# Mutating a nanobody against a transketolase C-terminal domain-containing protein

The target, a bacterial transketolase C-terminal domain-containing protein (possibly just one domain of it): MTEGPVPEEEYVIDFGKGDVKRAGKDVTLIAWGGMVAKSLAVADDLARENIDVEVVDPRTLVPLDRDLLIESVKKTEHVVIAQEAVRRGGVASDLASIIQEEAFDYLDAPIQIVAGKNTPIPYNKSLESSCIPQEEDIAAGVKRAVYADQPVEDLS

The starting nanobody: QVQLVESGGGSVQAGGSLRLSCAASGTTFRLIAAGWFRQAPGKEREGVAALRVGDGGKYYADSVKGRFTVSLDNAKNTVYLQMNSLKPEDTALYYCAALVRLLDESGRPKVKDYWGQGTQVTVSA

Predicted structure:
Amino acid sequence: MTEGPVPEEEYVIDFGKGDVKRAGKDVTLIAWGGMVAKSLAVADDLARENIDVEVVDPRTLVPLDRDLLIESVKKTEHVVIAQEAVRRGGVASDLASIIQEEAFDYLDAPIQIVAGKNTPIPYNKSLESSCIPQEEDIAAGVKRAVYADQPVEDLS
Amino acid sequence: QVQLVESGGGSVQAGGSLRLSCAASGTTFRLIAAGWFRQAPGKEREGVAALRVGDGGKYYADSVKGRFTVSLDNAKNTVYLQMNSLKPEDTALYYCAALVRLLDESGRPKVKDYWGQGTQVTVSA
């Protein structure tokens, strides 16, 4: 006999419907999985610096909620995509390609990608977490997107 | 180009099980996400289950949660839908869809959706 899902995990997903975790007007921060909580914390912190971050979780990628993403980009004109995986190992570049192709005319700055680091690190337990983007990495990405008229530093 | 070919459909009595497969093939590509959709006669197509490659996020329609399981064999580029405890309401044409990254004719990366032709599932009372 198989039981259904536990009620505490009752999360009904409409396929093709992304989720705006936090509304904002200055920058669209696309995040999923473990990056959502960090992105929300960053959004709260940056509100104190008068940067109003919209946090969007795309949820399904098949289908992708293209309308939600495009409408957010039209509003904010700046995009950051945060992922745990290294740049080559995740889908952030693929999402960036879609946004560039479908919303290019609305972008006021290049799309920023915040991704895991490829660098080998001598292990101790606290250093393992440093390969995954932290709040400060996400915040830096948001600031690069919003302040695009500044010289861009290489973040790889 | 990428092709998606579904298989595993058929007829089964209520309470039974079926396993659908969706094999993706073509020139060099990378699977980003995949999902299963269905359309019953006279109804709109609806999502059934989907997964993200990479982080393994999985999503299920409320009507199939606990009964259906989506999975991926990355080595074979094949997506599966295990359907247990089937009901007559599950009768539909089941489609596979995938989001893939490939190179266009000029060698630029593109991200495109592909759909299969569908496989029929019929569940008798």
């Amino acid at each position: 006999m198989t039981e259904g899902p536990v009620p505490e995990e009752e999360y009904v997903i409409d396929f093709g419907k992304g989720d705006v975790k936090r509304a904002g007007k200055d920058v669209t921060l696309i995040a999923w999985g473990g990056m959502v909580a960090k992105s929300l914390a960053v959004a709260d912190d940056l509100a104190r610096e008068n940067i109003d971050v919209e946090v969007v979780d795309p949820r399904t990628l098949v289908p992708l909620d293209r309308d939600l993403l495009i409408e957010s980009v039209k509003k904010t004109e700046h995009v950051v995509i945060a992922q745990e995986a290294v740049r080559r190992g995740g889908v952030a570049s693929d999402l960036a390609s879609i946004i560039q192709e479908e919303a290019f005319d609305y972008l006021d700055a290049p799309i920023q990608i915040v991704a895991g680091k490829n660098t080998p690190i001598p292990y101790n337990k606290s250093l393992e977490s440093s390969c995954i983007p932290q709040e400060e990495d996400i915040a830096a990405g948001v600031k690069r997107a919003v302040y695009a008229d500044q010289p861009v530093e290489d973040l790889s | 180009q990428v092709q998606l070919v579904e298989s595993g459909g058929g007829s089964v009595q209520a309470g039974g099980s079926l396993r659908l497969s969706c094999a993706a093939s073509g020139t060099t590509f990378r699977l980003i996400a995949a999902g299963w959709f269905r359309q019953a006669p006279g109804k709109e197509r609806e999502g059934v289950a989907a997964l993200r490659v990479g982080d393994g996020g999985k999503y299920y329609a409320d009507s199939v949660k606990g009964r259906f399981t989506v999975s991926l064999d990355n080595a074979k580029n094949t997506v599966y839908l295990q359907m247990n405890s089937l009901k007559p309401e599950d009768t539909a044409l089941y489609y596979c869809a995938a989001l893939v990254r490939l190179l266009d004719e000029s060698g630029r990366p593109k991200v495109k959706d592909y759909w299969g032709q569908g496989t029929q599932v019929t569940v008798s009372a």

The site combines a largely hydrophobic loop surface (target Phe15, Trp32 and Arg59 through Pro63) with helices bearing target Arg66, Val91 and Asp94. All complexes are modeled, so structures and binding outcomes are predictions, not measurements. Numbering is sequential along each chain rather than by an antibody scheme. Mutations are always in the nanobody, and the template is the best design so far.

## 1. R30G/A33F/V111F

Arg30 pairs with target Asp94, Ala33 lies against target Leu61 and Val62, and Val111 against target Asp94 and Ile98. Does binding rise with this mutant?

No, it is predicted to fall, and no reliable pose emerges. Two bulky rings may crowd the interface while a salt bridge disappears.

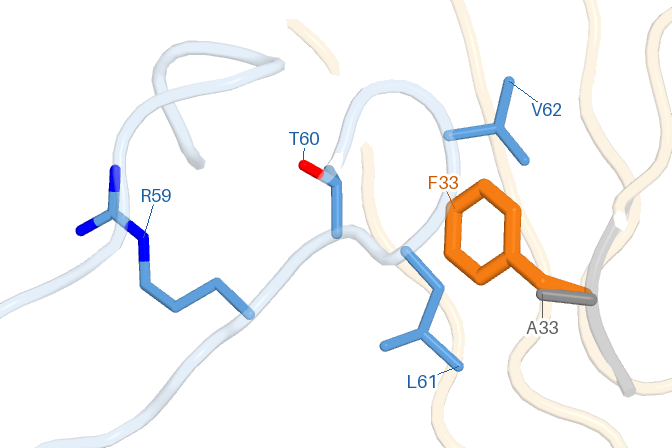
A33F beside target Leu61 and Val62, with the old side chain gray, the new one orange and target residues blue. Only one of the repeated predictions is pictured each time, with dashes for its possible hydrogen bonds; the discussion ignores those that don't recur across predictions.

## 2. D55G/R101H/D113N

Asp55 grazes target Trp32, while Arg101 and Asp113 form salt bridges with target Asp94 and Arg66, respectively. Can I order this mutant without risking binding?

No, predicted binding drops sharply, leaving the pose uncertain. Neutralizing two salt bridges at once is a plausible cause.

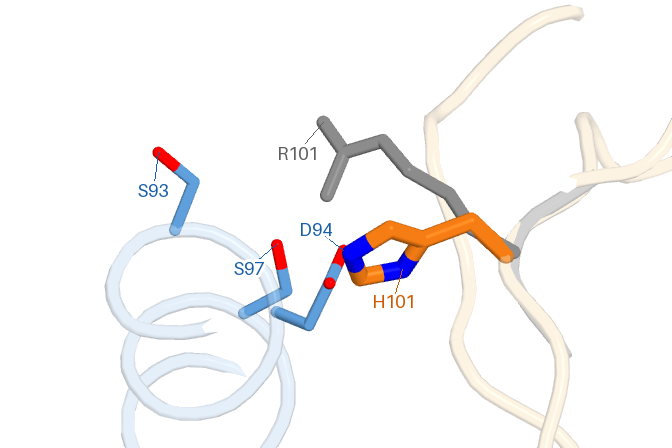
R101H, overlaid on the template's pose, near target Ser93, Asp94 and Ser97.

## 3. R101Y

Arg101, in CDR3, both rests against target Asp94 and pairs with its charge. Which binds more strongly, mutant or template?

The template, by a wide predicted margin. The mutant has no dependable pose, probably because tyrosine offers the carboxylate no positive charge.

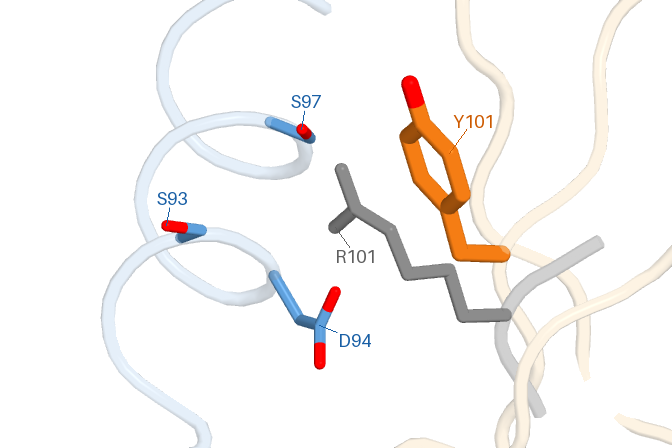
R101Y near target Ser93, Asp94 and Ser97.

## 4. Y59D

Tyr59, in CDR2, covers target Ile13, Phe15, Arg59 and Thr60 and hydrogen-bonds to the target Arg59 backbone. Does aspartate raise binding?

No, predicted binding falls, with no trustworthy pose. A short acid likely cannot replace the ring's broad packing, even with an arginine nearby.

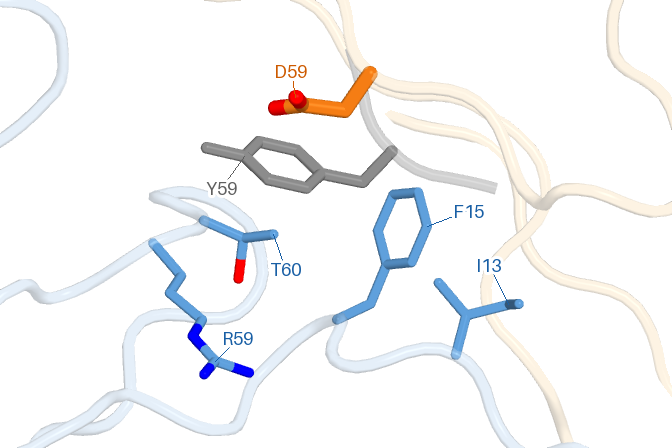
Y59D near target Ile13, Phe15, Arg59 and Thr60.

## 5. D55W/Y59E/D113E

Asp55 brushes target Trp32, Tyr59 spans the patch around target Thr60, and Asp113 pairs with target Arg66. Is this mutant safe to order?

No, a steep loss is predicted, and the pose is unresolved. Again trading a ring for an acid may contribute, though no mutation is isolated.

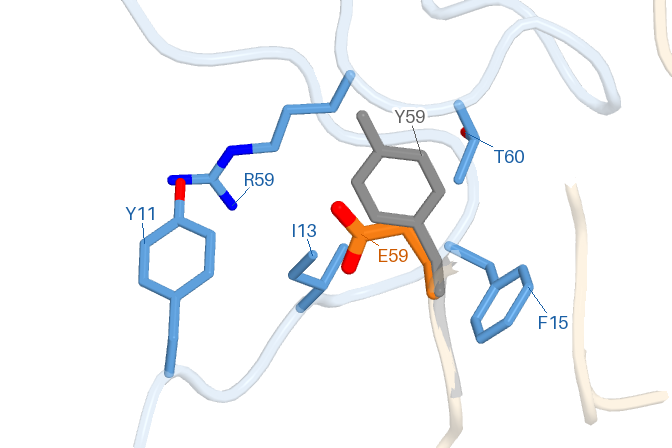
Y59E, overlaid on the template's pose, near target Phe15, Arg59 and Thr60.

## 6. Y59F

Besides its ring contacts, Tyr59 has that hydrogen bond to the target Arg59 backbone. How does phenylalanine rank against it?

The mutant is predicted to be stronger and becomes the template. Phe59 sits on target Arg59 and Thr60 without the hydrogen bond. Nanobody Phe37 picks up target Phe15, while nanobody Asp62 leaves target Val12. The ring seems to matter more than the hydroxyl, which may be costly to bury.

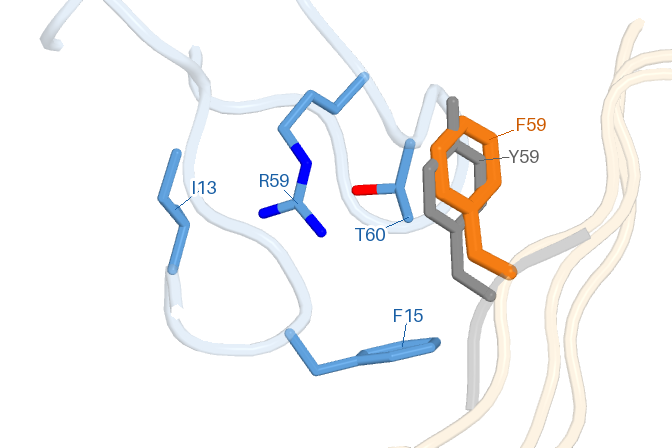
Y59F near target Ile13, Phe15, Arg59 and Thr60.

## 7. R101E

Arg101 still bridges to target Asp94. Does reversing its charge increase binding?

No, predicted binding plunges, and no convincing pose forms. Two facing carboxylates probably repel.

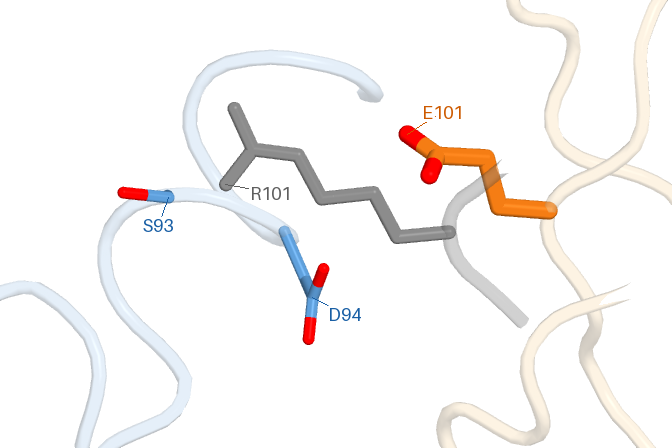
R101E near target Ser93 and Asp94.

## 8. A50R/D55Y/A97S

Ala50 contacts target Phe15, Asp55 now rests on target Trp32, and Ala97 skims target Val62. Can I order this one without worry?

No, binding is expected to drop heavily, with the nanobody's placement unclear. Arginine may be too large and charged for alanine's hydrophobic niche, though the other mutations could contribute.

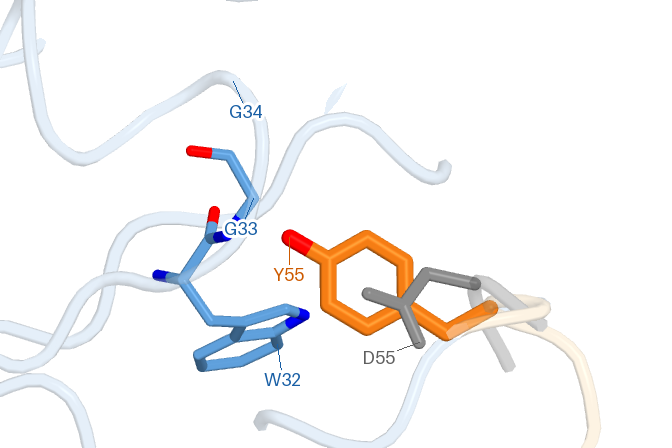
D55Y, overlaid on the template's pose, near target Trp32, Gly33 and Gly34.

## 9. G54T

Gly54, in CDR2, only just reaches target Gly89. Which is stronger, mutant or template?

Neither; they are predicted to be about equal, so the template stays. Thr54 lightly touches target Trp32, Gly89, Gly90 and Val91. Nanobody Ala50 gains target Thr60, and Arg101 hydrogen-bonds to the target Arg88 backbone. However, nanobody Arg30 and Ile32 lose target Asp94, and Ala33 loses target Val62. The exchanges may cancel.

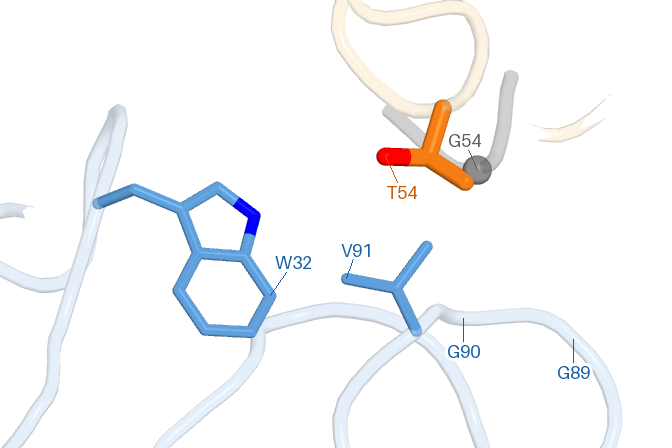
G54T near target Trp32, Gly89, Gly90 and Val91.

## 10. R52D/R101E/D113E

Arg52 lies along target Trp32 and Leu61 and hydrogen-bonds to the target Arg59 backbone. Arg101 pairs with target Asp94, and Asp113 now only grazes target Arg66. Does binding rise?

No, the prediction falls steeply and yields no firm pose. R101E does that alone, so little can be concluded about its companions.

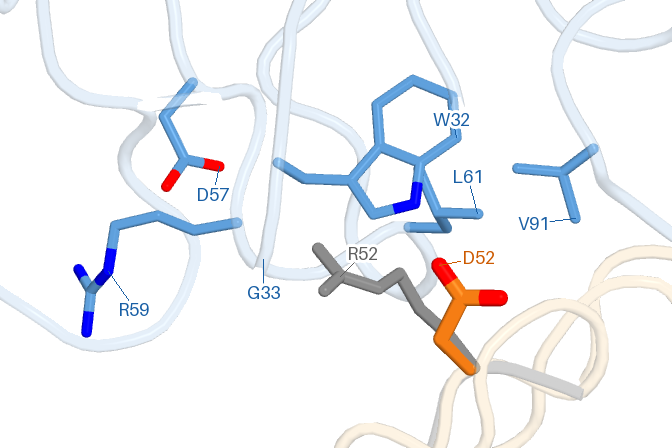
R52D, overlaid on the template's pose, near target Trp32, Arg59 and Leu61.

## 11. G54T/D55E/R101K

Gly54 skims target Gly89, Asp55 leans on target Trp32, and Arg101 bridges to target Asp94. Can I order this mutant and keep binding?

No, predicted binding drops. Lys101 keeps the salt bridge, and Thr54 brushes target Gly89 through Val91. Glu55 contacts target Trp32 and Ala85, hydrogen-bonding to Trp32 and the target Glu84 and Ala85 backbones. Nanobody Lys58 and Phe59 gain contacts around target Tyr11, while Phe37 loses target Phe15. These contacts do not explain the drop; lysine may be an imperfect substitute for arginine.

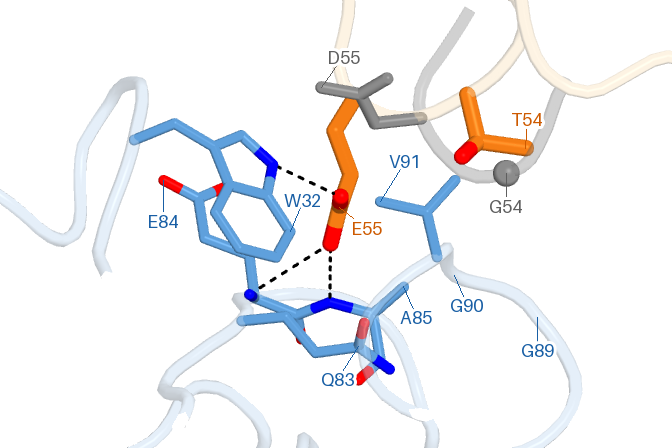
D55E and G54T near target Trp32, Glu84, Ala85 and Val91.

## 12. A34M/R52F/K110M

Ala34 is barely in reach of target Val62, Arg52 engages target Trp32, Arg59 and Leu61, and Lys110 pairs with target Glu101. Does mutant or template bind better?

The template is predicted to be far stronger, and the mutant finds no clear pose. Added hydrophobic bulk perhaps cannot repay a lost hydrogen bond and salt bridge.

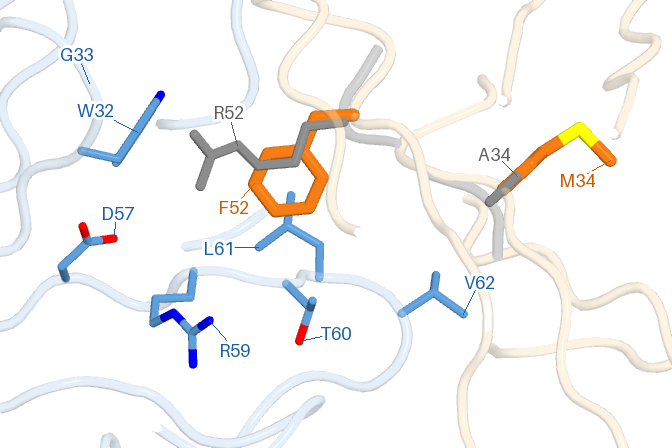
R52F and A34M, overlaid on the template's pose, near target Trp32, Arg59, Leu61 and Val62.

## 13. A50S/G54V/D55E

In CDR2, Ala50 meets target Phe15, Gly54 grazes target Gly89, and Asp55 rests on target Trp32. Does binding go up?

Yes, predicted binding rises greatly, and this becomes the template. Ser50 contacts target Phe15 and Thr60 and hydrogen-bonds to the target Val62 backbone. Val54 settles on target Gly90 and Val91. Glu55 lies against target Trp32 and Ala85, hydrogen-bonding to the former and to the latter's backbone. Nanobody Arg30 loses its salt bridge, and Phe37 loses target Phe15.

Each slightly larger side chain seems to reach a nearby partner. None earns sole credit, and Glu55 makes similar contacts in the weaker mutant 11.

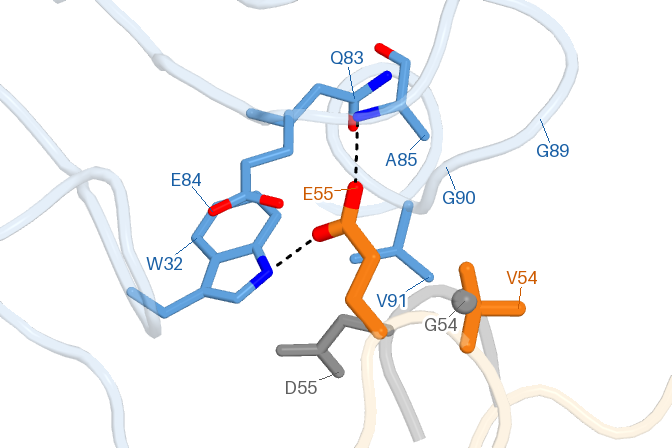
D55E and G54V near target Trp32, Ala85, Gly90 and Val91.

## 14. I32V/R52Q/L99V

Ile32 sits on target Val91 and Asp94, Arg52 engages target Trp32, Arg59 and Leu61, and Leu99 brushes target Leu61 and Val62. Is ordering this mutant safe?

No, a large loss is predicted, without a credible pose. All three side chains shorten, possibly leaving gaps.

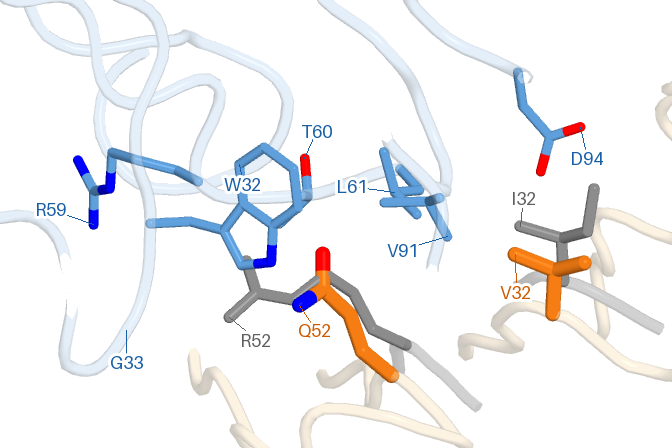
R52Q and I32V near target Trp32, Leu61, Val91 and Asp94.

## 15. S50A/R101E/V111T

Ser50 engages target Phe15, Thr60 and Val62, Arg101 pairs with target Asp94, and Val111 rests against that same aspartate. Which ranks higher, mutant or template?

The template, with much stronger predicted binding. The mutant docks differently: Ala50 meets target Ile121, Thr111 hydrogen-bonds to target Glu84, and Glu101 has no lasting partner. Charge reversal is again the likeliest cause.

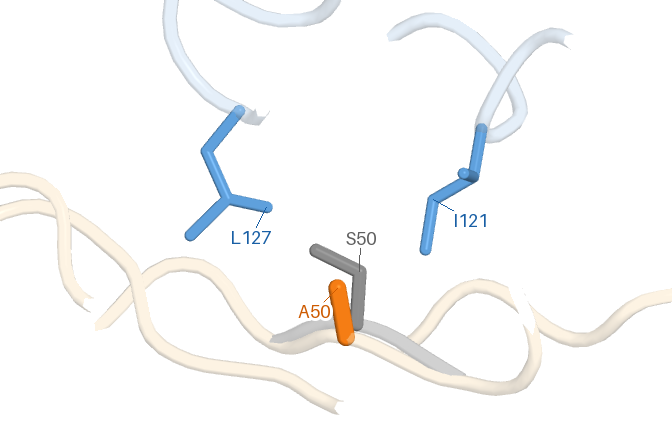
S50A, with the old binder overlaid on the new pose, near target Ile121 and Leu127.

## 16. F59G

Phe59 now covers target Phe15, Arg59 and Thr60. Does removing its side chain raise binding?

No, predicted binding falls sharply. Gly59 merely brushes target Glu9, Tyr11, Ile13 and Phe15. Nanobody Ala33 loses target Val62, and Glu55 trades target Ala85 for Gly90. The ring probably seats the surrounding interface as well as covering its own patch.

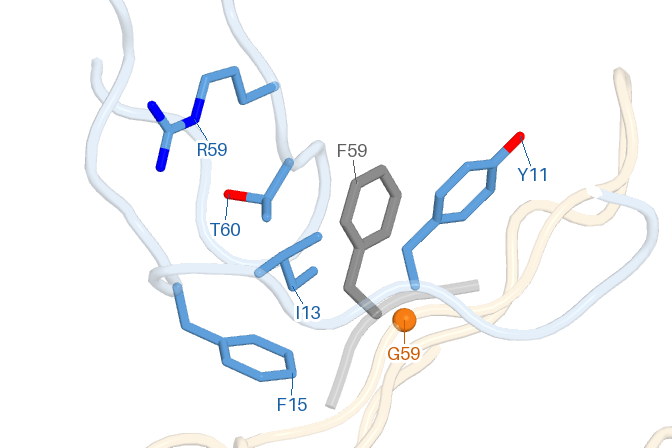
F59G near target Phe15, Arg59 and Thr60.

## 17. R30N/G35F/F59G

Arg30 grazes target Arg88, Gly35 grazes target Val62, and Phe59 covers target Phe15, Arg59 and Thr60. Can I order this without losing binding?

No, predicted binding is far weaker, and the pose changes. Phe35 lands on target Pro122, Leu127 and Cys131, Gly59 skims target Thr119 and Ile121, and Asn30 holds no consistent contact. F59G alone could account for the loss, while Phe35 may obstruct the original pose.

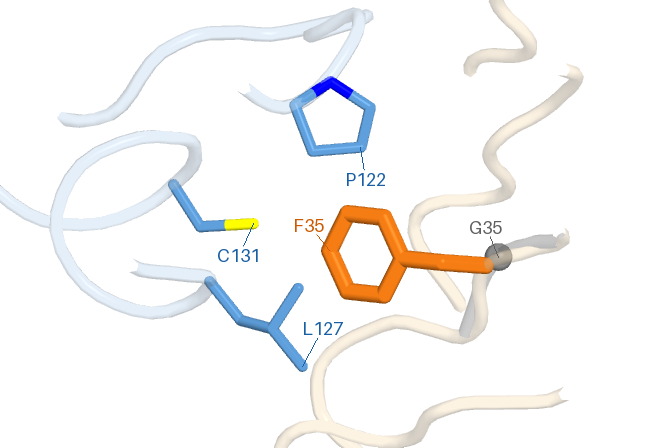
G35F, with the old binder overlaid on the new pose, near target Pro122, Leu127 and Cys131.

## Which design is best overall?

Mutant 13, carrying A50S/G54V/D55E/Y59F, has a confidently modeled interface and far better predicted binding than the start.

Its sequence: QVQLVESGGGSVQAGGSLRLSCAASGTTFRLIAAGWFRQAPGKEREGVASLRVVEGGKFYADSVKGRFTVSLDNAKNTVYLQMNSLKPEDTALYYCAALVRLLDESGRPKVKDYWGQGTQVTVSA

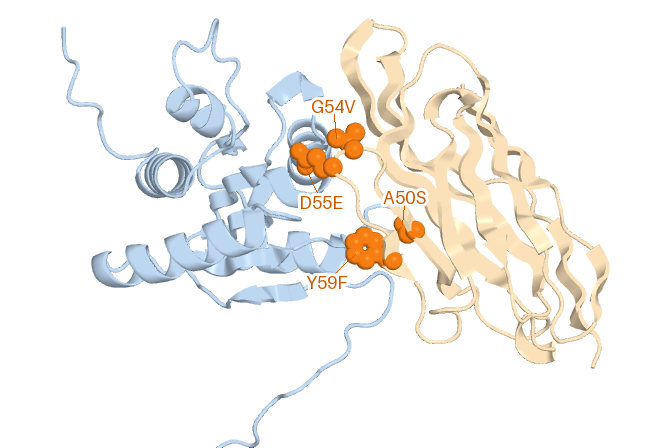
The whole final complex, with the target pale blue, the nanobody pale orange and side chains that differ from the start as orange spheres.

## What does this target want from a binder?

The predictions favor an aromatic ring at nanobody position 59, preferably phenylalanine, over target Phe15, Arg59 and Thr60, and arginine at 101 facing target Asp94. They also support keeping Arg52 along target Trp32 and Leu61, although it is only ever mutated alongside other residues.

As a set, they favor Ser50 bonding to the target Val62 backbone, Val54 against target Gly90 and Val91, and Glu55 reaching target Trp32 and Ala85. Nanobody Ile32, Ala33, Phe37 and Val111 supply further packing, and Asp113 pairs with target Arg66, though none is tested alone.

The predictions disfavor acids or glycine at 59 and acidic or aromatic residues at 101. Less certainly, since the evidence comes from combined mutations, they argue against bulky side chains at 33 through 35, 50 and 55.